Mutating a minibinder against an acyl carrier protein

The target was an acyl carrier protein from Phyllobacteriaceae.

Target sequence: MRNNTAHTHLDDSVSAVRQMVADILLMPVERVDCHCELAQLPDWDSIVHLTLLMVIEERTGTELDIRKLKSTSSVAEVARMLDRPAATLH

Starting binder sequence: SDEEEEDELIEEFIEGLDEAAEEIEAAAGGDSDPEVRGFLRAAAQLRRYLEARLSGGSSSDSDERREAREALAEFRALRRELKRRFRQ

Folding the sequences together gives this model.
């Protein structure tokens, strides 16, 4: 059974991104579909997109490759990007 | 290319800010309202931040990122309030 402590478990990345998106869109986290494109979520626009980018960059300390955070990505795909080690990926 | 995609995304953000600002200013009939001026100021701050990222500028400066986040929070709060006030 998973222990949902902060970001000490890398397998919780989906839950963290889901919660970020829920907070930004002001909706219950249970209503955030993790597999659809972000652009398909209710009230998604470029301002929401920019907000998610800034929240993620704060959490990661910068150097996020924003080319990989597209509105056609899903929450799950974003989480996978964040779950990777800080390597030489472009 | 990956660099071209980043530039396109940042340009899309700038366009979104400009469109939101135009929408609010048109709905309010100008910028005489103090909340509208504050909103436009927040939009201008964000625009400058994004333009700096397009130029390949430096800015991993944590103060700049924090200020941009604060401007975005203010922009979003004011946008929500002004849309409610002026969308009749």

Every structure and outcome here reflects a computed view of the interface, and none was measured in a laboratory.

Design 1. The starting binder, as the first parent, received p.Tyr49Glu and p.Arg53Met in helix 2. Tyr49 had rested against target Met54, and Arg53 had formed a salt bridge with target Glu57. Predicted binding went down relative to the parent. Glu49 made no lasting contact, while Met53 took over Met54 and binder Arg65 paired with Glu57. These replacements apparently fell short, perhaps because binder Leu9 and Leu17 also lost contacts.

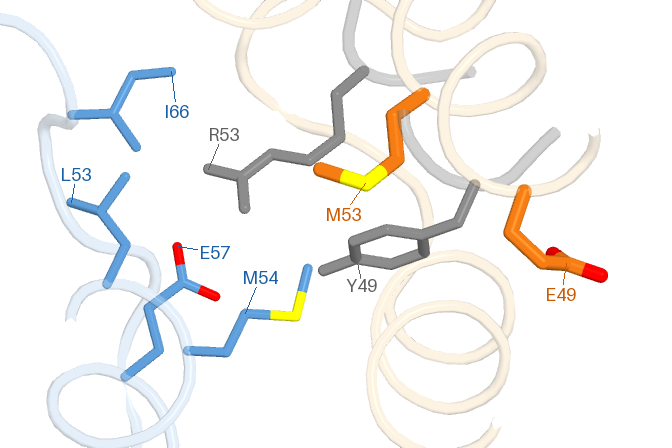
Mutations p.Arg53Met and p.Tyr49Glu near target Leu53, Met54, Glu57 and Ile66, with old side chains gray, new ones orange and target residues blue. Each close-up shows one of several predicted models, with close polar atoms joined by dashes; the text counts only contacts that most of the models share.

Design 2. The mutations were p.Phe13Ala in helix 1 and p.Arg80Tyr in helix 3. Phe13 had lain across target Ser46, His49, Leu50 and Leu53, while Arg80 had grazed target Leu26. The binder was predicted to hold on far more loosely than the parent. Ala13 reached only Ser46, adding a backbone hydrogen bond, and Tyr80 made no stable contact. A methyl group probably could not cover the surface the ring had buried.

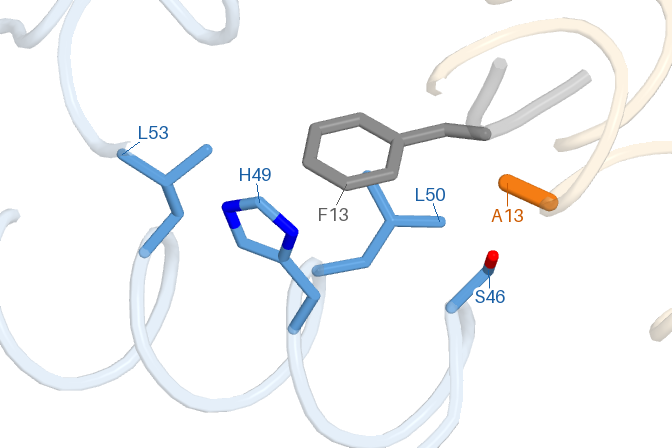
Mutation p.Phe13Ala with target Ser46, His49, Leu50 and Leu53.

Design 3. Helix 1 received p.Leu9Gln and p.Leu17Phe. Leu9 had touched target His49 and Ile66, and Leu17 had met target Ile47. In summary, the pair was a predicted setback. Gln9 kept only Ile66, while Phe17 reached both Ile47 and target Leu50. Contacts gained here and elsewhere did not help, possibly because a polar amide suited the nonpolar Ile66 poorly.

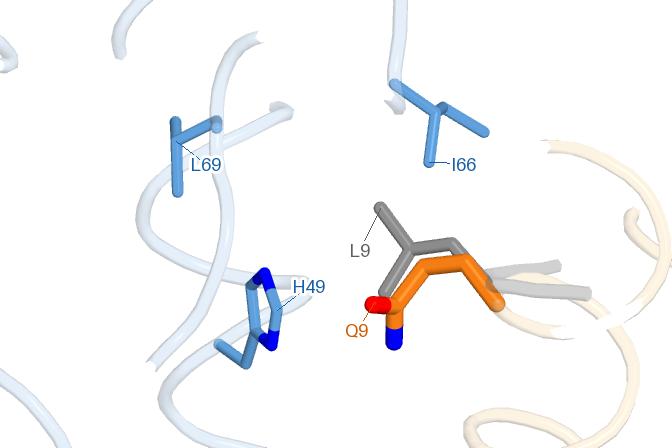
Mutation p.Leu9Gln with target His49, Ile66 and Leu69.

Design 4. This design combined p.Leu9Thr, p.Leu46Trp and p.Leu72Gln. Leu9 had met target His49 and Ile66, Leu46 in helix 2 had no regular partner, and Leu72 in helix 3 had nestled against target Leu50, Thr51 and Met54. After these mutations, the binder was expected to bind much more loosely. It could not be placed reliably on the target. Making two interface leucines polar was a plausible cause, as was crowding by tryptophan.

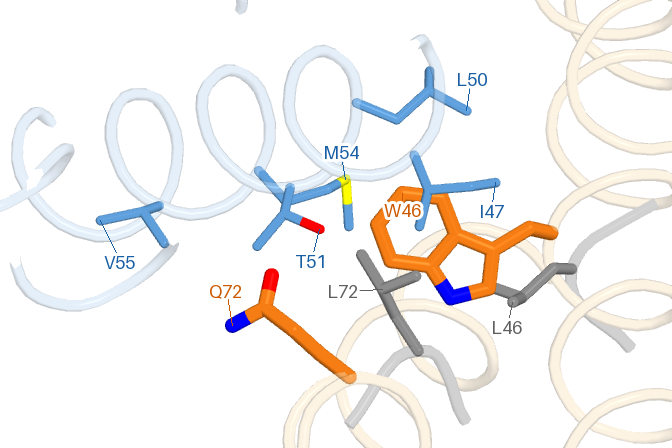
Mutations p.Leu72Gln and p.Leu46Trp with target Ile47, Leu50, Thr51, Met54 and Val55.

Design 5. The mutations were p.Glu5Lys in helix 1 and p.Phe75Trp in helix 3. Glu5 had leaned on target Arg67, and Phe75 on target Ile47. Carrying both, the binder was predicted to attach less firmly. Trp75 kept Ile47, but Lys5 lost Arg67, and binder Phe13 slipped off target Leu53. Repulsion between lysine and arginine may have contributed.

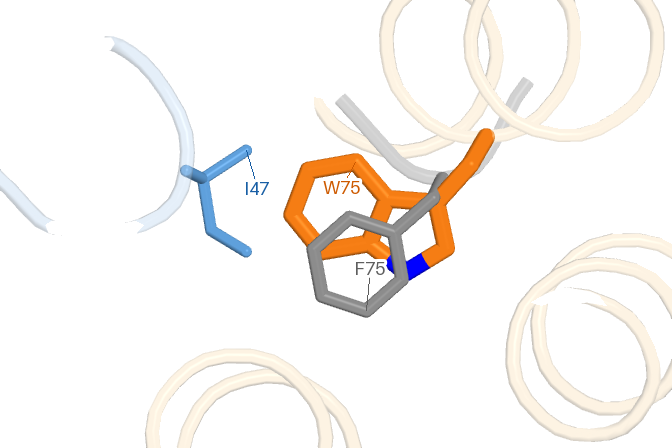
Mutation p.Phe75Trp with target Ile47.

Design 6. Here p.Leu17Val accompanied p.Leu46Tyr. Leu17 had contacted target Ile47, whereas Leu46 had no consistent target contact. Computed binding dropped sharply from the parent's, and the binding arrangement became uncertain. Valine may have been too short for Ile47. Alternatively, since both designs with an aromatic residue at 46 fared badly, a ring there may have disturbed the binder's own packing.

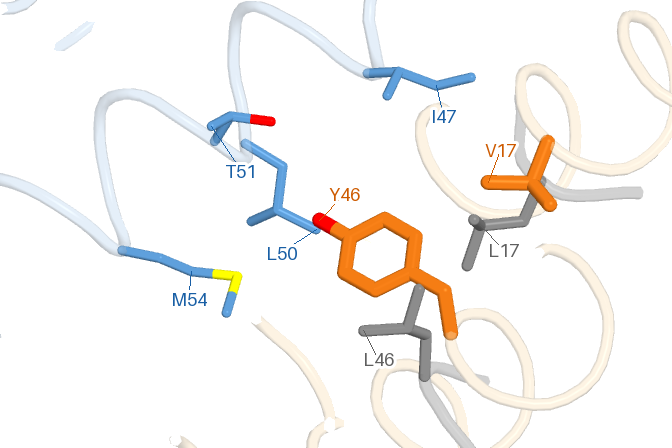
Mutations p.Leu17Val and p.Leu46Tyr with target Ile47, Leu50, Thr51 and Met54.

Design 7. The parent received p.Leu17Tyr, p.Arg69Gly and p.Leu72Met. Leu17 had touched target Ile47, and Leu72 target Leu50, Thr51 and Met54. Arg69, in helix 3, had lain along Met54 and formed a salt bridge with target Glu58. The modelled hold on the target was far looser than the parent's. No dependable complex emerged. Glycine removes a side chain and tends to destabilize helices, making it one suspect among three.

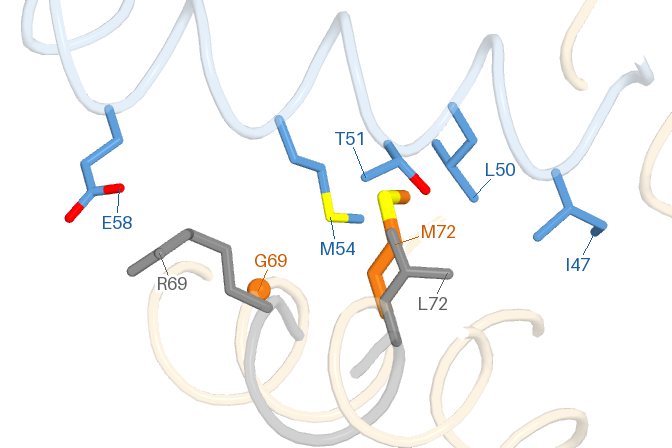
Mutations p.Leu72Met and p.Arg69Gly, overlaid on the parent's pose, with target Ile47, Leu50, Thr51, Met54 and Glu58.

Design 8. The mutations were p.Gly16Val in helix 1, p.Ser60Asp in a loop, and p.Arg69His. Gly16 had brushed target Ser46 and Ile47, Ser60 had skimmed target Glu63, and Arg69 had engaged target Met54 and Glu58. Together they amounted to a large predicted setback, with the binder's position unresolved. Valine may have crowded a close approach, and aspartate may have repelled Glu63.

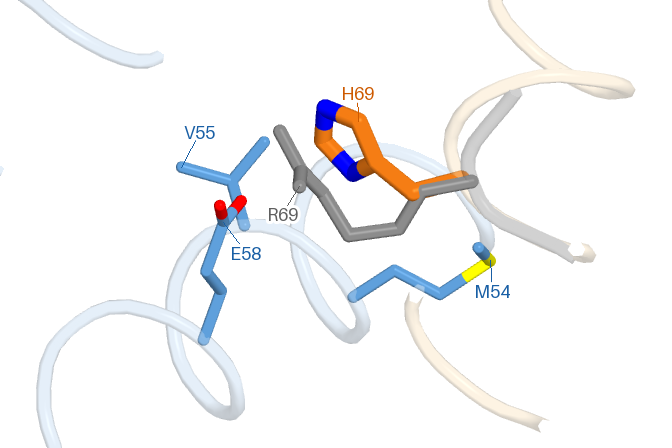
Mutation p.Arg69His with target Met54, Val55 and Glu58.

Design 9. This design paired p.Leu17Phe with p.Leu72Ile. Leu17 had rested on target Ile47, and Leu72 on target Leu50, Thr51 and Met54. After both, the binder was expected to bind far more loosely, and its placement was unreliable. Phe17 had been compatible with a defined complex in design 3, so suspicion fell on Ile72. Isoleucine branches closer to the backbone than leucine and may have fitted poorly despite its equal size.

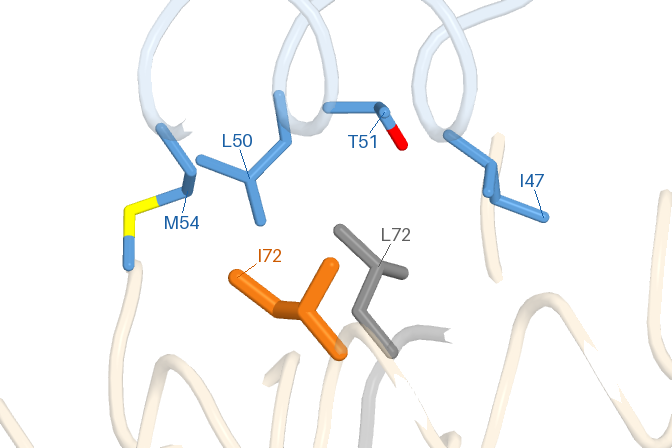
Mutation p.Leu72Ile with target Ile47, Leu50, Thr51 and Met54.

Design 10. The mutations were p.Gly16Gln and p.Arg69Tyr. Gly16 had lightly touched target Ser46 and Ile47, and Arg69 had met target Met54 and Glu58. Carrying them, the binder was predicted to attach much less firmly. Gln16 still only grazed its neighbors, and Tyr69 lay against Met54 and target Val55 but lost Glu58. Binder Glu5 and Phe13 also lost contacts, suggesting that the bulkier residues had shifted the fit.

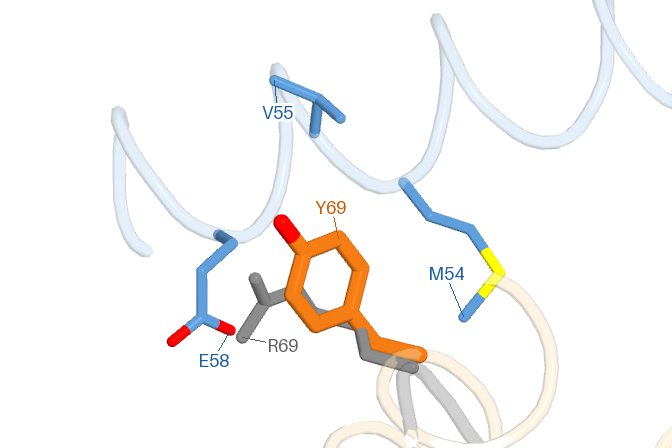
Mutation p.Arg69Tyr with target Met54, Val55 and Glu58.

Design 11. The start of helix 1 received p.Asp2Pro and p.Glu6Ala. Asp2 had formed a salt bridge with target Arg67, and Glu6 had touched target Ile66. Predicted binding went up, and this design became the parent. Pro2 stayed against Arg67 without the bridge, while Ala6 met both Ile66 and Arg67. Proline is well tolerated where a helix begins, and alanine may have suited Ile66 better than a charge did, though neither was tested alone.

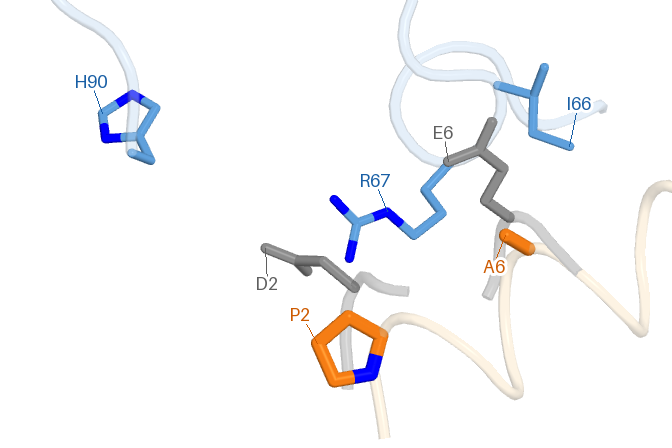
Mutations p.Glu6Ala and p.Asp2Pro with target Ile66, Arg67 and His90.

Design 12. The new parent received p.Gly16Ala, p.Ser62Ala and p.Arg69Leu. Gly16 had skirted target Ser46 and Ile47, Ser62 in helix 3 had no stable partner, and Arg69 had lain against target Met54 and Glu58. The binder was predicted to hold on more tightly than the parent, and all three mutations were carried forward. Ala16 settled on Ile47, Ala62 grazed Glu58, and Leu69 covered Met54, Glu58 and target Val55. Binder Arg65 gained a hydrogen bond to the backbone of target Gly61. Modest nonpolar side chains probably filled space without crowding it.

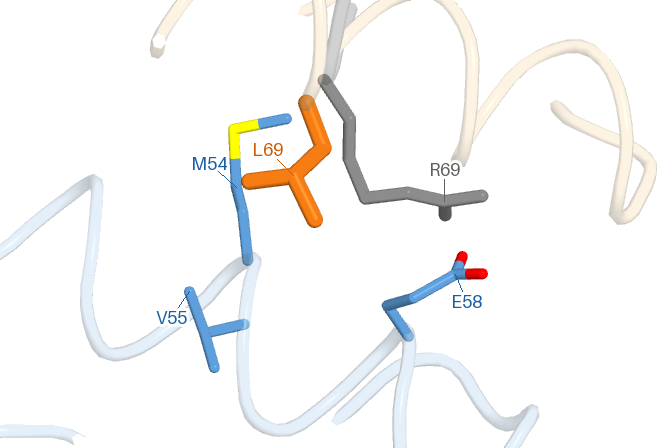
Mutation p.Arg69Leu with target Met54, Val55 and Glu58.

Design 13. The mutations were p.Glu12Arg, p.Ala16Thr and p.Leu69Tyr. In the parent, Glu12 of helix 1 had hydrogen-bonded to target Ser46, Ala16 had touched target Ile47, and Leu69 had covered target Met54, Val55 and Glu58. The predicted result was a major setback, with no trustworthy complex. As in design 10, a larger residue at 16 accompanied tyrosine at 69, so either might have been too bulky, and the lost Glu12 may also have mattered.

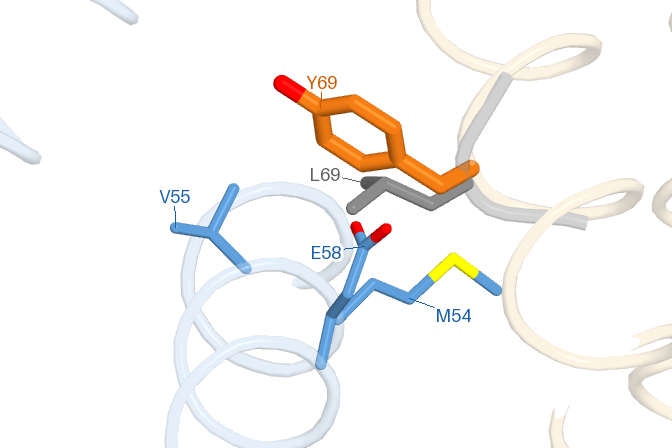
Mutation p.Leu69Tyr with target Met54, Val55 and Glu58.

Design 14. Here p.Pro2Gln accompanied p.Leu72Gly. Pro2 had rested against target Arg67, and Leu72 against target Leu50, Thr51 and Met54. Afterward, the binder was expected to bind much more loosely. Neither new residue kept a target contact, and binder Ala16 left target Ile47. Binder Leu46 reached Met54 and Tyr49 hydrogen-bonded to target Glu57, but these gains probably could not offset the hole left by Leu72.

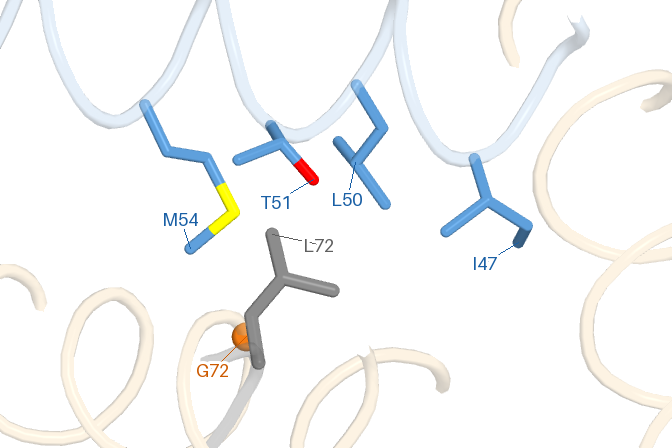
Mutation p.Leu72Gly with target Ile47, Leu50, Thr51 and Met54.

Design 15. Helix 1 received p.Leu9Ile and p.Ala20Thr. Leu9 had contacted target His49 and Ile66, while Ala20 had no regular target contact. Carrying these, the binder was predicted to attach far less firmly, and its position could not be established. The contacts offered no explanation, although a branched, polar threonine at 20 might have disturbed the binder's fold.

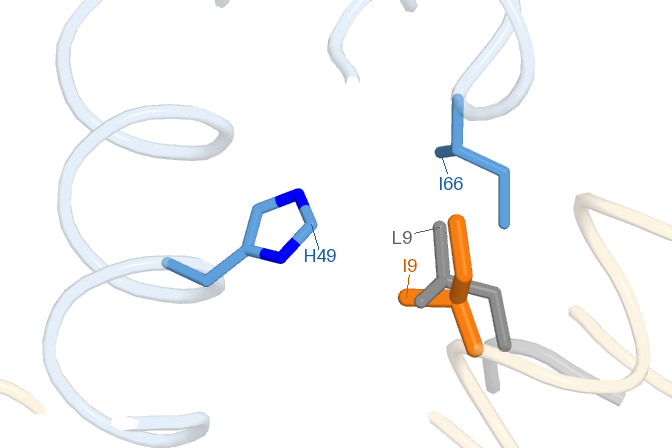
Mutation p.Leu9Ile, overlaid on the parent's pose, with target His49 and Ile66.

Design 16. The mutations were p.Phe13Leu and p.Arg65Leu. Phe13 had spanned target Ser46, His49 and Leu50, and Arg65 in helix 3 had hydrogen-bonded to the backbone of target Gly61. Computed binding fell steeply relative to the parent, leaving no convincing arrangement. A leucine side chain could not form that hydrogen bond at 65, and at 13 it may, like alanine earlier, have covered too little surface.

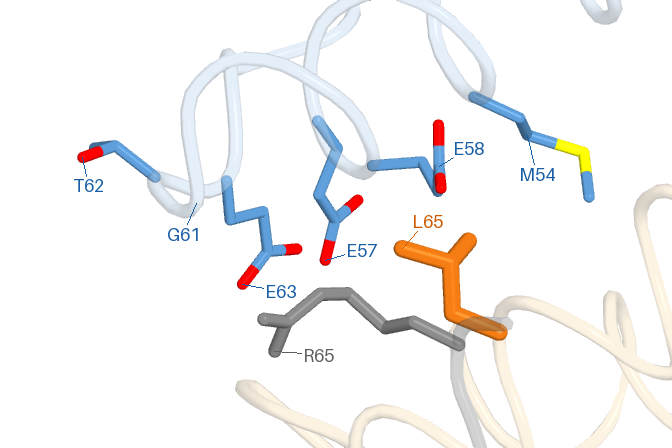
Mutation p.Arg65Leu with target Met54, Glu57, Glu58, Gly61, Thr62 and Glu63.

Design 17. This design combined p.Glu12Trp, p.Arg66Lys and p.Arg80Thr. Glu12 had hydrogen-bonded to target Ser46, while in helix 3 Arg66 had brushed target Glu58 and Arg80 had lain against target Leu26. The modelled hold was looser than the parent's. Trp12 touched Ser46 without the hydrogen bond, Lys66 still only brushed Glu58, and Thr80 lost Leu26. Those losses at the interface's edge plausibly explained the decline.

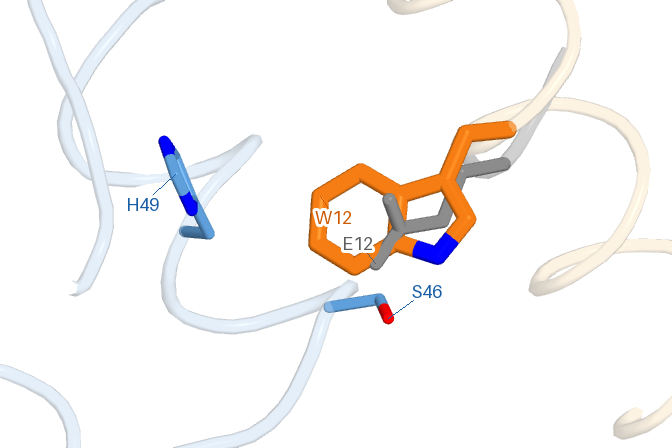
Mutation p.Glu12Trp with target Ser46 and His49.

Design 18. The parent received p.Leu9Ile and p.Ala73Leu. Leu9 had met target His49 and Ile66, and Ala73 in helix 3 had no consistent partner. In summary, this was a predicted improvement, and both mutations were kept. Ile9 retained only Ile66, and Leu73 grazed target Thr51. Elsewhere, binder Glu5 formed a salt bridge with target Lys70, Arg53 reached Ile66 and Arg65 reached target Glu57, although Ala6 left Ile66. The gain may have come from this wider resettling. Ile9 was evidently tolerable here, which pointed to Thr20 as the likelier problem in design 15.

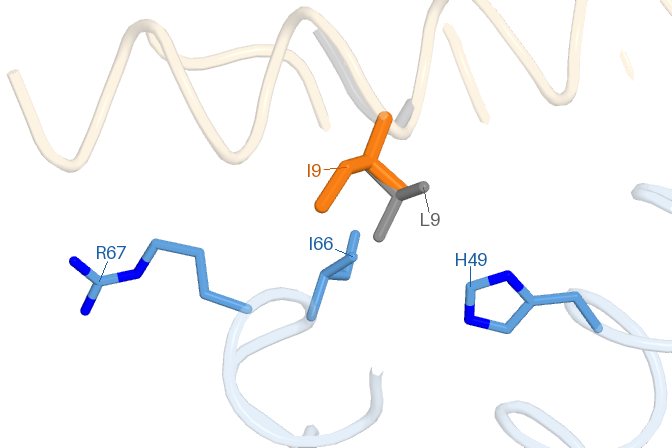
Mutation p.Leu9Ile with target His49, Ile66 and Arg67.

Design 18 was the best overall, with a confidently modelled interface and far better predicted binding than the start. It carried p.Asp2Pro, p.Glu6Ala, p.Leu9Ile, p.Gly16Ala, p.Ser62Ala, p.Arg69Leu and p.Ala73Leu.

Final binder sequence: SPEEEADEIIEEFIEALDEAAEEIEAAAGGDSDPEVRGFLRAAAQLRRYLEARLSGGSSSDADERREALEALLEFRALRRELKRRFRQ

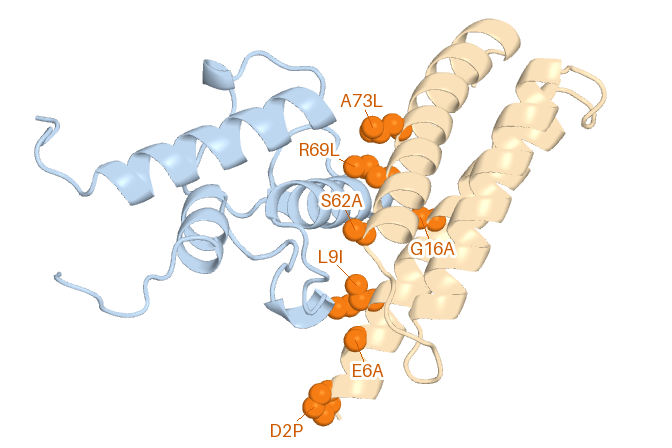
The whole final complex, with the target pale blue, the binder pale orange and side chains that differ from the start as orange spheres.

The predictions favored well-fitted nonpolar cover for the target helix running from Ser46 to Glu58. On the binder, that meant Phe13 over target Ser46, His49 and Leu50, Leu72 on target Leu50 and Thr51, and Leu69 on target Met54, Val55 and Glu58. Target Ile47 was enclosed by a small Ala16 together with Leu17 and Phe75, while target Ile66 took the aliphatic Ile9 and Ile10, with compact Pro2 and Ala6 against target Arg67.

Around this core, the favored design placed long, charged side chains. Binder Arg53 paired with target Glu57 and Glu63, Arg66 with target Glu58, and Glu5 with target Lys70. Binder Arg65 and Arg76 hydrogen-bonded to the target backbone at Gly61 and Ile24, respectively, and Arg80 lay against target Leu26.

Because mutations always came in groups, the cautions remained inferences. The predictions disfavored shrinking binder Phe13, replacing Leu17 or Leu72 even conservatively, exceeding alanine's size at 16, placing polar residues at 9 or 20, and putting aromatic rings at 46 or 69.